# Side-chain swaps in a minibinder against a bacterial PTS EIIA type-4 domain-containing protein

Target sequence: MAMKFQSVIETSKNMIKTIIVTHHTLADNLIGTAETIVGQCEHLTGIGIAENCDIETVRKRLVEMIKKFKKDGHKILILTDMFGGTPSNICLALYEPEKVEIVSGVNLPIVLKLASWRKEESQNLKEVAAKITECGRKNIFTAAEFLDL

Starting binder sequence: GRLRRLRDETERAVDRGDFERARRASDELIRLGVERDDTRAASLLIGRLIAAADDDEPLEALLRHVRKSLGRAILRRARQ

Computed backbone of the complex, before any changes:
């Protein structure tokens, strides 16, 4: 069993870079909340899209960031808040099999799972995406159902 | 304080694979936290368990136990 409660600043190389792209400040708030729980996470980056932002500037920033990460040998996982929203629409055009994957419907459990993701675990984007979407879904439940009320 | 030490004890027990001790420490953490109306340490433990849990059944079982125990203790206190 791998030890899970060591410092998240562990220097293990994670080949997957995660970019969280959301409406407003949600991305930074999710990352900040996860960091209060598991410590600082350098492999997570947040991009918020304000209602009045310059969409082209955001797209150019994303393209350049992804290009740099790929040049450094990383695969990219993008988390968005809502499929069909502006964050998702911008990111969808950047999809690339086995190199850039997109997961919609981000929640705190997904961010926590990725914050703790280590190089010894899978570095296959399809497998990571499947694992974190399962994590996100299984942590959504009603209190009555969970507690048999 | 004592709440933080119980959380630390739970986490160390998990790191050692001693899930019986982890469960006992988590039970006391929950009992004391609810009694003092301060469940922040239990909440932090839950978040860390979510981050750490995988298809590792002992760890998943502990997470399930801690969440259920906390929820039931809160409801019991509220009904008093």
């Amino acid at each position: 069993m791998a030890m899970k409660f060591q410092s998240v600043i562990e220097t293990s190389k994670n080949m997957i870079k995660t970019i969280i792209v959301t409406h407003h400040t949600l991305a930074d708030n999710l990352i900040g909340t996860a960091e209060t729980i598991v410590g600082q996470c350098e492999h997570l980056t947040g991009i918020g899209i304000a209602e009045n932002c310059d969409i082209e500037t955001v797209r150019k920033r994303l393209v350049e960031m992804i290009k740099k990460f790929k040049k450094d040998g990383h695969k990219i996982l993008i988390l968005t808040d809502m499929f069909g929203g502006t964050p998702s629409n911008i990111c969808l055009a950047l999809y690339e099999p086995e190199k850039v994957e997109i997961v919609s419907g981000v929640n705190l459990p997904i961010v926590l799972k990725l914050a703790s993701w280590r190089k010894e675990e899978s570095q296959n984007l399809k497998e990571v995406a499947a694992k974190i979407t399962e994590c996100g879904r299984k942590n959504i439940f009603t209190a009555a159902e969970f507690l048999d009320l | 304080g004592r709440l933080r030490r119980l959380r630390d004890e739970t986490e160390r027990a998990v790191d050692r694979g001693d899930f019986e001790r982890a469960r006992r420490a988590s039970d006391e953490l929950i009992r004391l936290g609810v009694e003092r109306d301060d469940t922040r340490a239990a909440s932090l433990l839950i978040g860390r368990l979510i981050a750490a849990a995988d298809d590792d059944e002992p760890l998943e079982a502990l997470l399930r136990h801690v969440r259920k125990s906390l929820g039931r203790a809160i409801l019991r206190r509220a009904r008093q």

All structures and binding effects described here are computational predictions, not laboratory measurements.

## Leu44Ile, Asp54Trp and Pro58Gln

With isoleucine in place of the binder's Leu44, tryptophan in place of Asp54 and glutamine in place of Pro58, the predicted interface becomes stronger. Loop residue Asp54 formed a salt bridge with target Lys131 but lay near the like-charged target Glu121. Tryptophan lies against both, plus target Lys113 and Trp117, and hydrogen-bonds to target Ser116. Binder Ile50 gains a backbone hydrogen bond to target Lys113, Ile44 loosens contact with target Ile37, and position 58 stays outside the interface.

The broad ring plausibly explains the gain, although it is not tested alone. This mutant becomes the parent sequence, on which subsequent swaps are made.

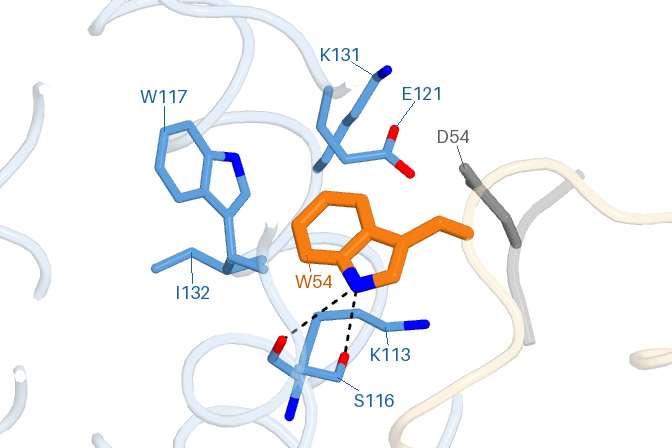
Tryptophan in place of Asp54 beside target Lys113, Ser116, Trp117, Glu121 and Lys131, with the old side chain gray, the new one orange and target residues blue. Only one of the repeated predictions is pictured each time, with dashes for its possible hydrogen bonds; some don't hold up in repeat predictions, and the text doesn't count them.

## Glu11Ser, Leu59Ile and Arg67Tyr

The next mutant has serine in place of Glu11, isoleucine in place of Leu59 and tyrosine in place of Arg67. Its predicted verdict is a severely impaired binder, with no reliable placement. In the parent sequence, which is kept, these residues respectively touch target Phe5, Lys4 and the Phe141/Phe146 pair. Serine may be too short, or tyrosine too rigid, to preserve that packing.

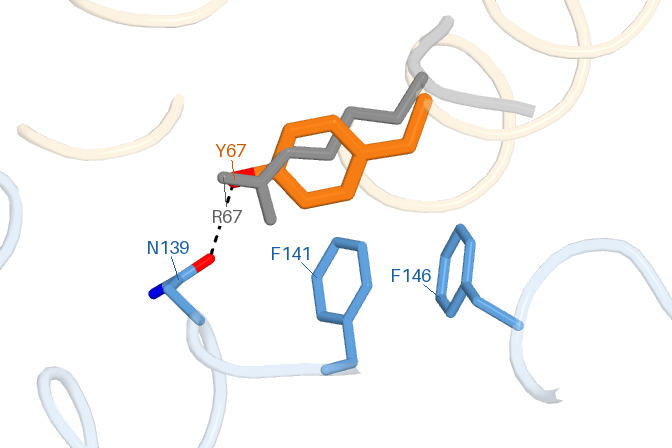
Tyrosine in place of Arg67, with target Asn139, Phe141 and Phe146.

## Gly47Ile, Leu49Phe and Asp56Ile

Should isoleucine be put in place of both Gly47 and Asp56, and phenylalanine in place of Leu49, predicted recognition deteriorates sharply. The binding mode becomes uncertain, and the swaps are dropped. In helix 3, Gly47 grazes target Ile37 and Leu112, while Leu49 meets target Phe5. Added bulk there may hold the helix off the surface.

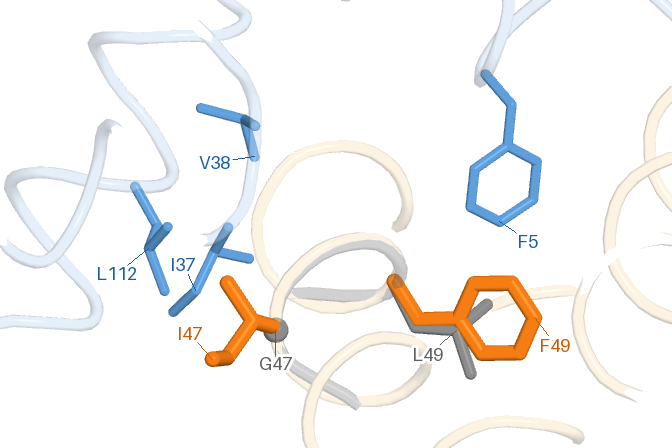
Isoleucine in place of Gly47 and phenylalanine in place of Leu49, overlaid on the parent pose near target Phe5, Ile37 and Leu112.

## Trp54Glu, Leu59Phe and Glu60Asp

The mutant with glutamate in place of Trp54, phenylalanine in place of Leu59 and aspartate in place of Glu60 looks far worse than the parent sequence in prediction. It cannot be positioned confidently and is discarded. Glutamate removes the ring and returns negative charge to the vicinity of target Glu121, a likely cost.

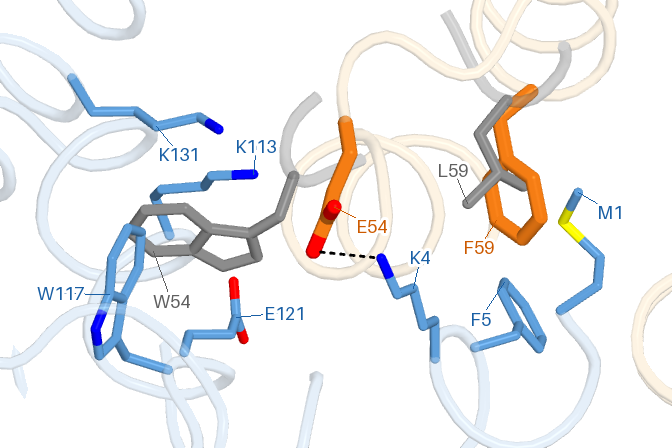
Glutamate in place of Trp54 and phenylalanine in place of Leu59, with target Lys4, Phe5, Trp117 and Glu121.

## Ile44Leu, Ala51Leu, Asp56His and Arg72Pro

Here leucine in place of both Ile44 and Ala51, histidine in place of Asp56 and proline in place of Arg72 greatly lower predicted binding. No dependable complex emerges, so the parent sequence stands. Ala51 fits against target Leu112, where leucine may be too large. Proline removes the charge that paired with target Asp148 and could distort helix 4.

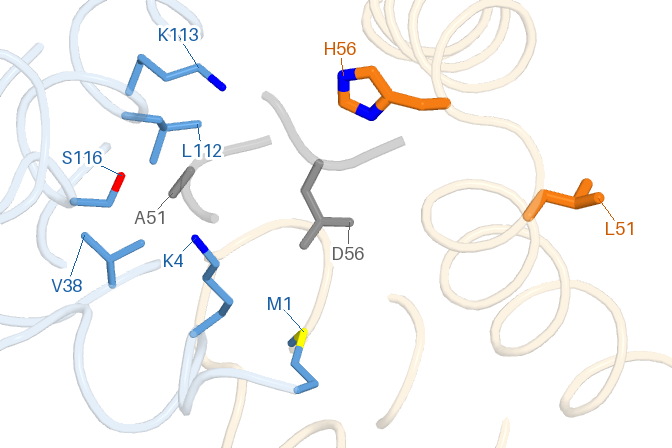
Leucine in place of Ala51 and histidine in place of Asp56, overlaid on the parent pose near target Lys4, Leu112 and Ser116.

## Ala51Arg, Arg64Glu, Arg67Gln and Arg79Leu

The binder receives arginine in place of Ala51, glutamate in place of Arg64, glutamine in place of Arg67 and leucine in place of Arg79. Heavy impairment is predicted, with docking unresolved, and nothing is retained. Arginine would bring bulk and charge to Ala51's spot beside target Leu112, while glutamine offers target Phe141 and Phe146 less aliphatic surface.

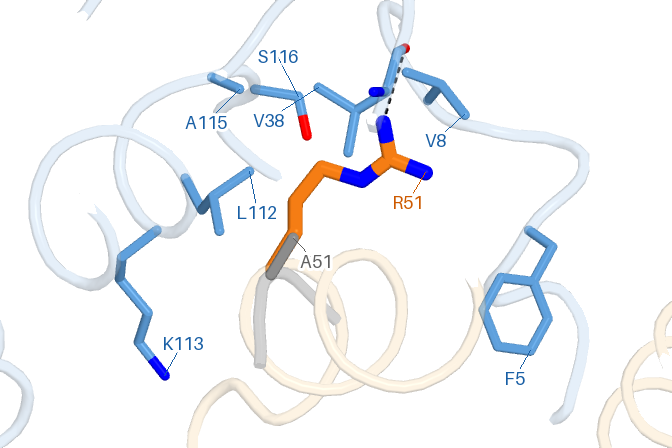
Arginine in place of Ala51, with target Val38, Leu112, Lys113 and Ser116.

## Leu49Met and Arg67Met

With methionine in place of both Leu49 and Arg67, the modelled interface becomes stronger. In helix 4, Met67 gives up arginine's hydrogen bond to target Asn139 but still rests against target Phe141 and Phe146, whose rings probably suit a flexible, uncharged chain. Met49 preserves contact with target Phe5, which binder Ala52 now also reaches, while binder Leu59 eases away from target Lys4. Either swap could be responsible, and both enter the parent sequence.

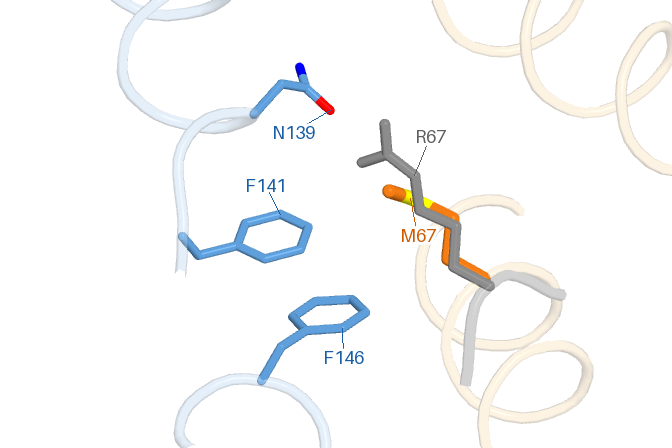
Methionine in place of Arg67, with target Asn139, Phe141 and Phe146.

## Glu11Ser, Val14Asp and Arg48Ile

This mutant carries serine in place of Glu11, aspartate in place of Val14 and isoleucine in place of Arg48. The computed verdict is a greatly impaired binder, and it is set aside. All three positions lose target Phe5, as do binder Met49 and Ala52. Arg48's hydrogen bond to the backbone of target Ile37 also disappears. Helices 1 and 3 appear to hold Phe5 jointly.

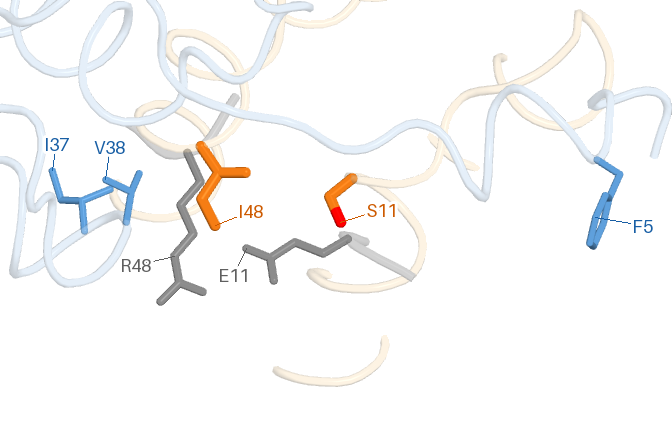
Isoleucine in place of Arg48 and serine in place of Glu11, with target Phe5, Ile37 and Val38.

## Arg48Tyr, Ala51Gly and Glu60Asp

Should tyrosine be put in place of Arg48, glycine in place of Ala51 and aspartate in place of Glu60, recognition is expected to deteriorate steeply. Asp60 keeps the salt bridge to target Lys138, which points suspicion elsewhere. Tyr48 loses target Phe5 and the hydrogen bond to target Ile37, Gly51 only skims target Leu112, and binder Glu11 and Val14 release Phe5. The parent sequence is unchanged.

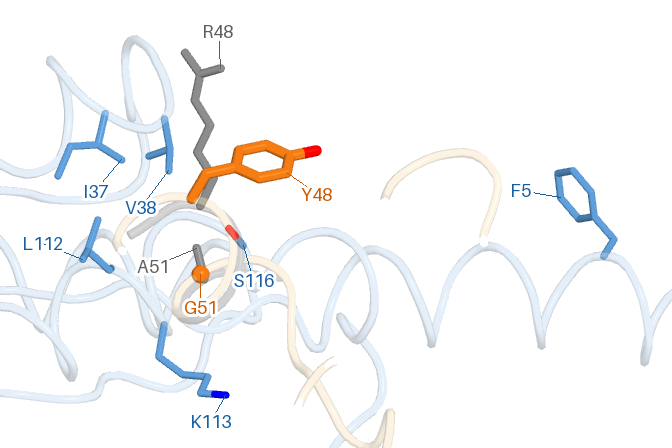
Tyrosine in place of Arg48 and glycine in place of Ala51, with target Phe5, Ile37 and Leu112.

## Glu11Trp, Leu59Arg and Met67Asp

The mutant with tryptophan in place of Glu11, arginine in place of Leu59 and aspartate in place of Met67 looks like a much poorer binder in the model. Its orientation is undetermined, and it goes no further. Aspartate would put a short, charged group against target Phe141 and Phe146, and the other swaps could disturb the surroundings of target Phe5.

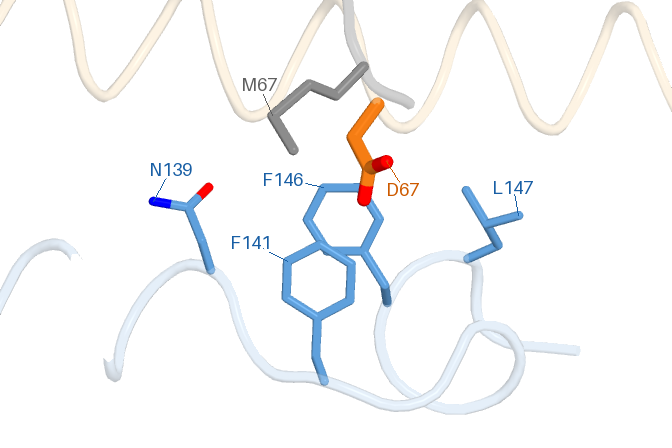
Aspartate in place of Met67, overlaid on the parent pose near target Phe141 and Phe146.

## Arg16Glu, Phe19Tyr, His65Tyr and Ile74Thr

Here glutamate in place of Arg16, tyrosine in place of both Phe19 and His65, and threonine in place of Ile74 raise predicted binding. Position 16 brushes target Met1 before and after, and the others make no lasting contact, so the interface offers no explanation. All four join the parent sequence.

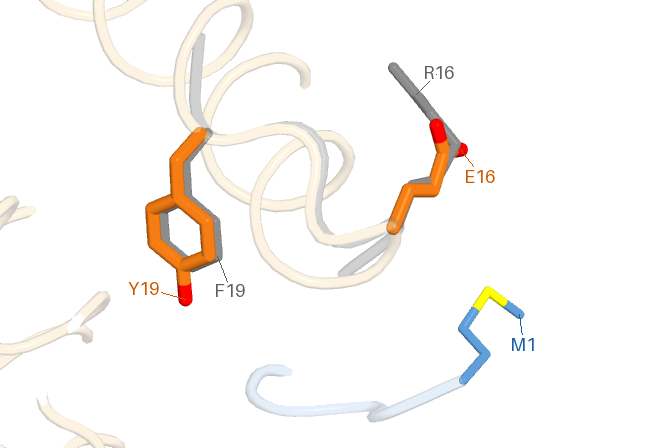
Glutamate in place of Arg16 and tyrosine in place of Phe19, with target Met1.

## Glu11Arg and Leu75Arg

The binder takes arginine in place of both Glu11 and Leu75. A large impairment follows in the prediction, and neither is kept. Arg75 still meets target Leu149, but Arg11 leaves target Phe5. Binder Val14 also loses that ring, and binder Asp15 and Ala52 lose target Lys4, suggesting a loosened grip on the target's N-terminal segment.

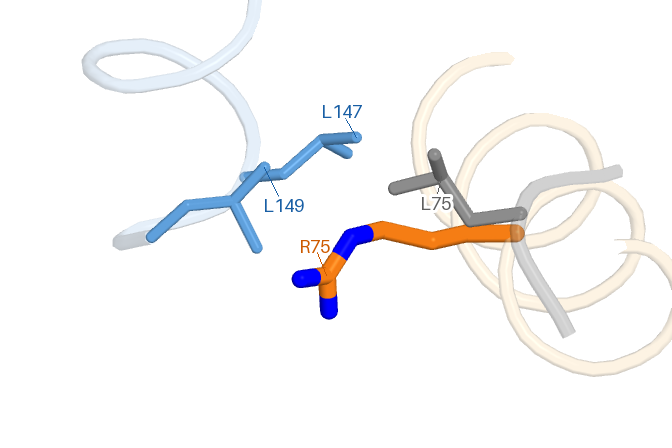
Arginine in place of Leu75, with target Leu147 and Leu149.

## Glu11Arg and Lys68Leu

With arginine in place of Glu11 and leucine in place of Lys68, the predicted interface becomes weaker. Leu68 retains target Phe146 but loses target Leu147, and binder Arg64 stops resting against target Lys138. Positions 11 and 14 again leave target Phe5, a repetition that implicates Arg11. The parent sequence stays.

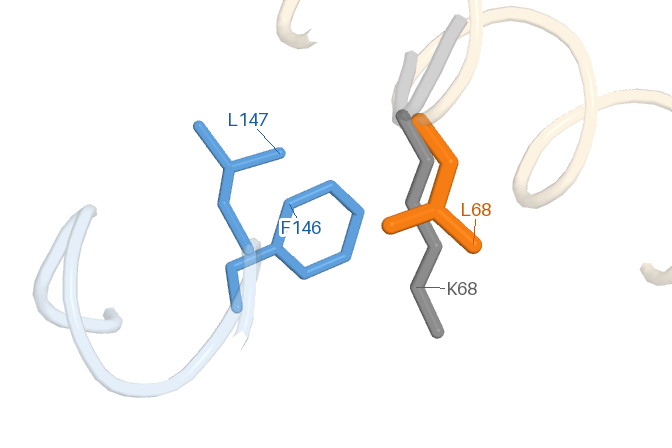
Leucine in place of Lys68, with target Phe146 and Leu147.

## Val14Gln, Ala51Tyr and Arg64Met

The next mutant has glutamine in place of Val14, tyrosine in place of Ala51 and methionine in place of Arg64. The modelled verdict is a badly impaired binder, which is not pursued. Gln14 loses target Phe5, Tyr51 meets target Ser116 instead of Leu112, and Met64 cannot make arginine's hydrogen bond to the backbone of target Lys138. Binder Arg48 also loses packing against target Ile37, perhaps because tyrosine displaces helix 3.

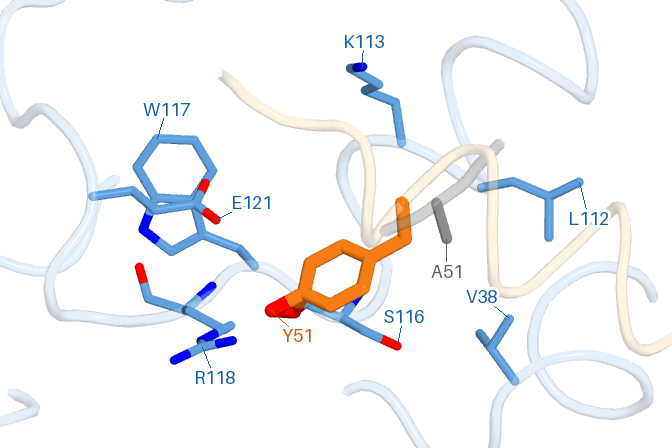
Tyrosine in place of Ala51, with target Leu112, Ser116 and Trp117.

## Glu11Pro, Ile50Ala, Ala51Leu and Trp54Tyr

Should proline be put in place of Glu11, alanine in place of Ile50, leucine in place of Ala51 and tyrosine in place of Trp54, predicted recognition deteriorates drastically. No credible arrangement is found, and the swaps are abandoned. Proline may kink helix 1, while the smaller residues at 50 and 54 would cover less of target Pro109 and Trp117.

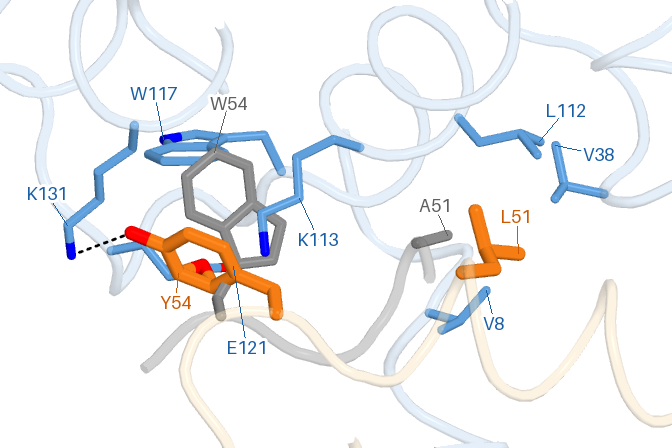
Tyrosine in place of Trp54 and leucine in place of Ala51, with target Leu112, Lys113 and Trp117.

## Asp15Arg, Ala51Leu and Leu59Phe

The mutant with arginine in place of Asp15, leucine in place of Ala51 and phenylalanine in place of Leu59 looks far inferior in prediction. It lacks a trustworthy binding geometry, leaving the parent sequence intact. Asp15 hydrogen-bonds to the backbone of target Lys4, a role arginine is unlikely to fill, and Leu51 may again crowd target Leu112.

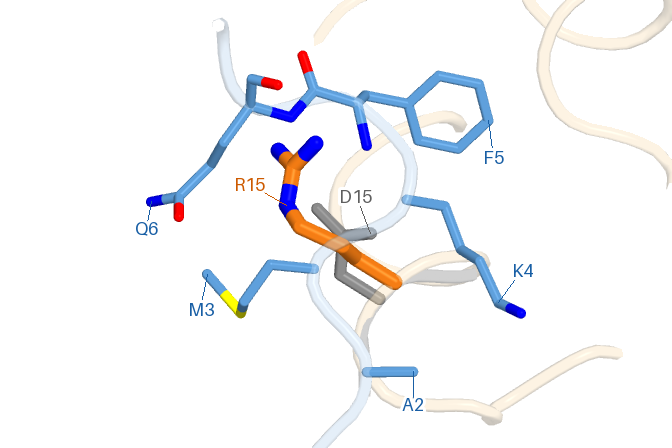
Arginine in place of Asp15, overlaid on the parent pose near target Met3, Lys4 and Phe5.

## Asp15Asn, Trp54Gly and Arg64Trp

Here asparagine in place of Asp15, glycine in place of Trp54 and tryptophan in place of Arg64 lower computed binding substantially. Asn15 hydrogen-bonds to the backbone of target Lys4 and Phe5, and Trp64 trades a hydrogen bond for contact with target Phe141. Gly54, however, keeps only a faint contact with target Lys113, making the missing ring the likeliest cause. None is carried forward.

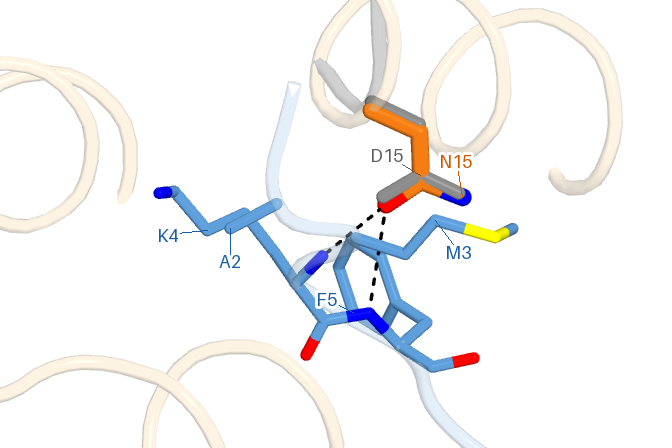
Asparagine in place of Asp15, with target Met3, Lys4 and Phe5.

## Gly1Ser, Gly17Asp and Arg40Glu

The binder gets serine in place of Gly1, aspartate in place of Gly17 and glutamate in place of Arg40. Enhanced binding is predicted, and all three are adopted. These positions have no persistent target contact before or after, so contacts do not account for the gain.

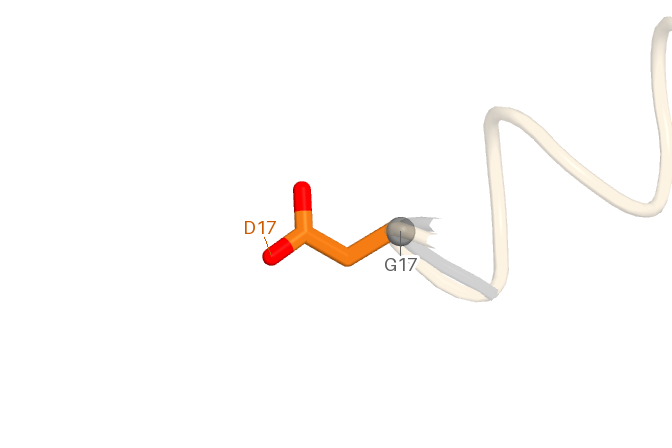
Aspartate in place of Gly17, with no target residue near enough to draw.

## The resulting design and the target's preferences

This last mutant is the best overall, with a confidently modelled interface and predicted binding far above that of the starting binder.

Final binder sequence: SRLRRLRDETERAVDEDDYERARRASDELIRLGVERDDTEAASILIGRMIAAAWDDEQLEALLRYVMKSLGRATLRRARQ

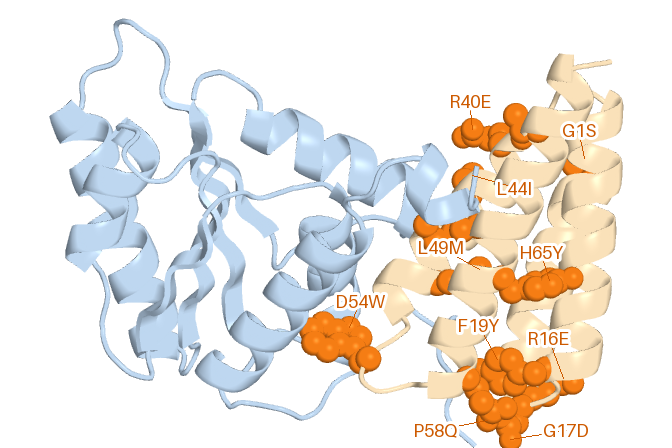
The final complex, with the target pale blue, the binder pale orange and side chains that differ from the start as orange spheres.

Because swaps always come in groups, individual preferences are inferences. The predictions favor enclosing target Phe5 with binder Glu11, Val14, Arg48 and Met49, supported by hydrogen bonds from binder Asp15 and Arg48 to the backbone of target Lys4 and Ile37. They favor alanine at position 51 against target Leu112, and a broad tryptophan at 54 across target Lys113, Trp117, Lys131 and Ile132. Along helix 4, flexible chains with aliphatic surface (Arg64, Met67 and Lys68) suit the patch around target Phe146, while acidic binder residues 55, 56 and 60 pair with target Lys131, Lys4 and Lys138.

The predictions disfavor mutants that enlarge or remove the Ala51 side chain, shrink Trp54, put aspartate at 67, or replace Glu11, Val14 or Arg48. They also reward some changes outside the interface, for reasons the contacts leave open.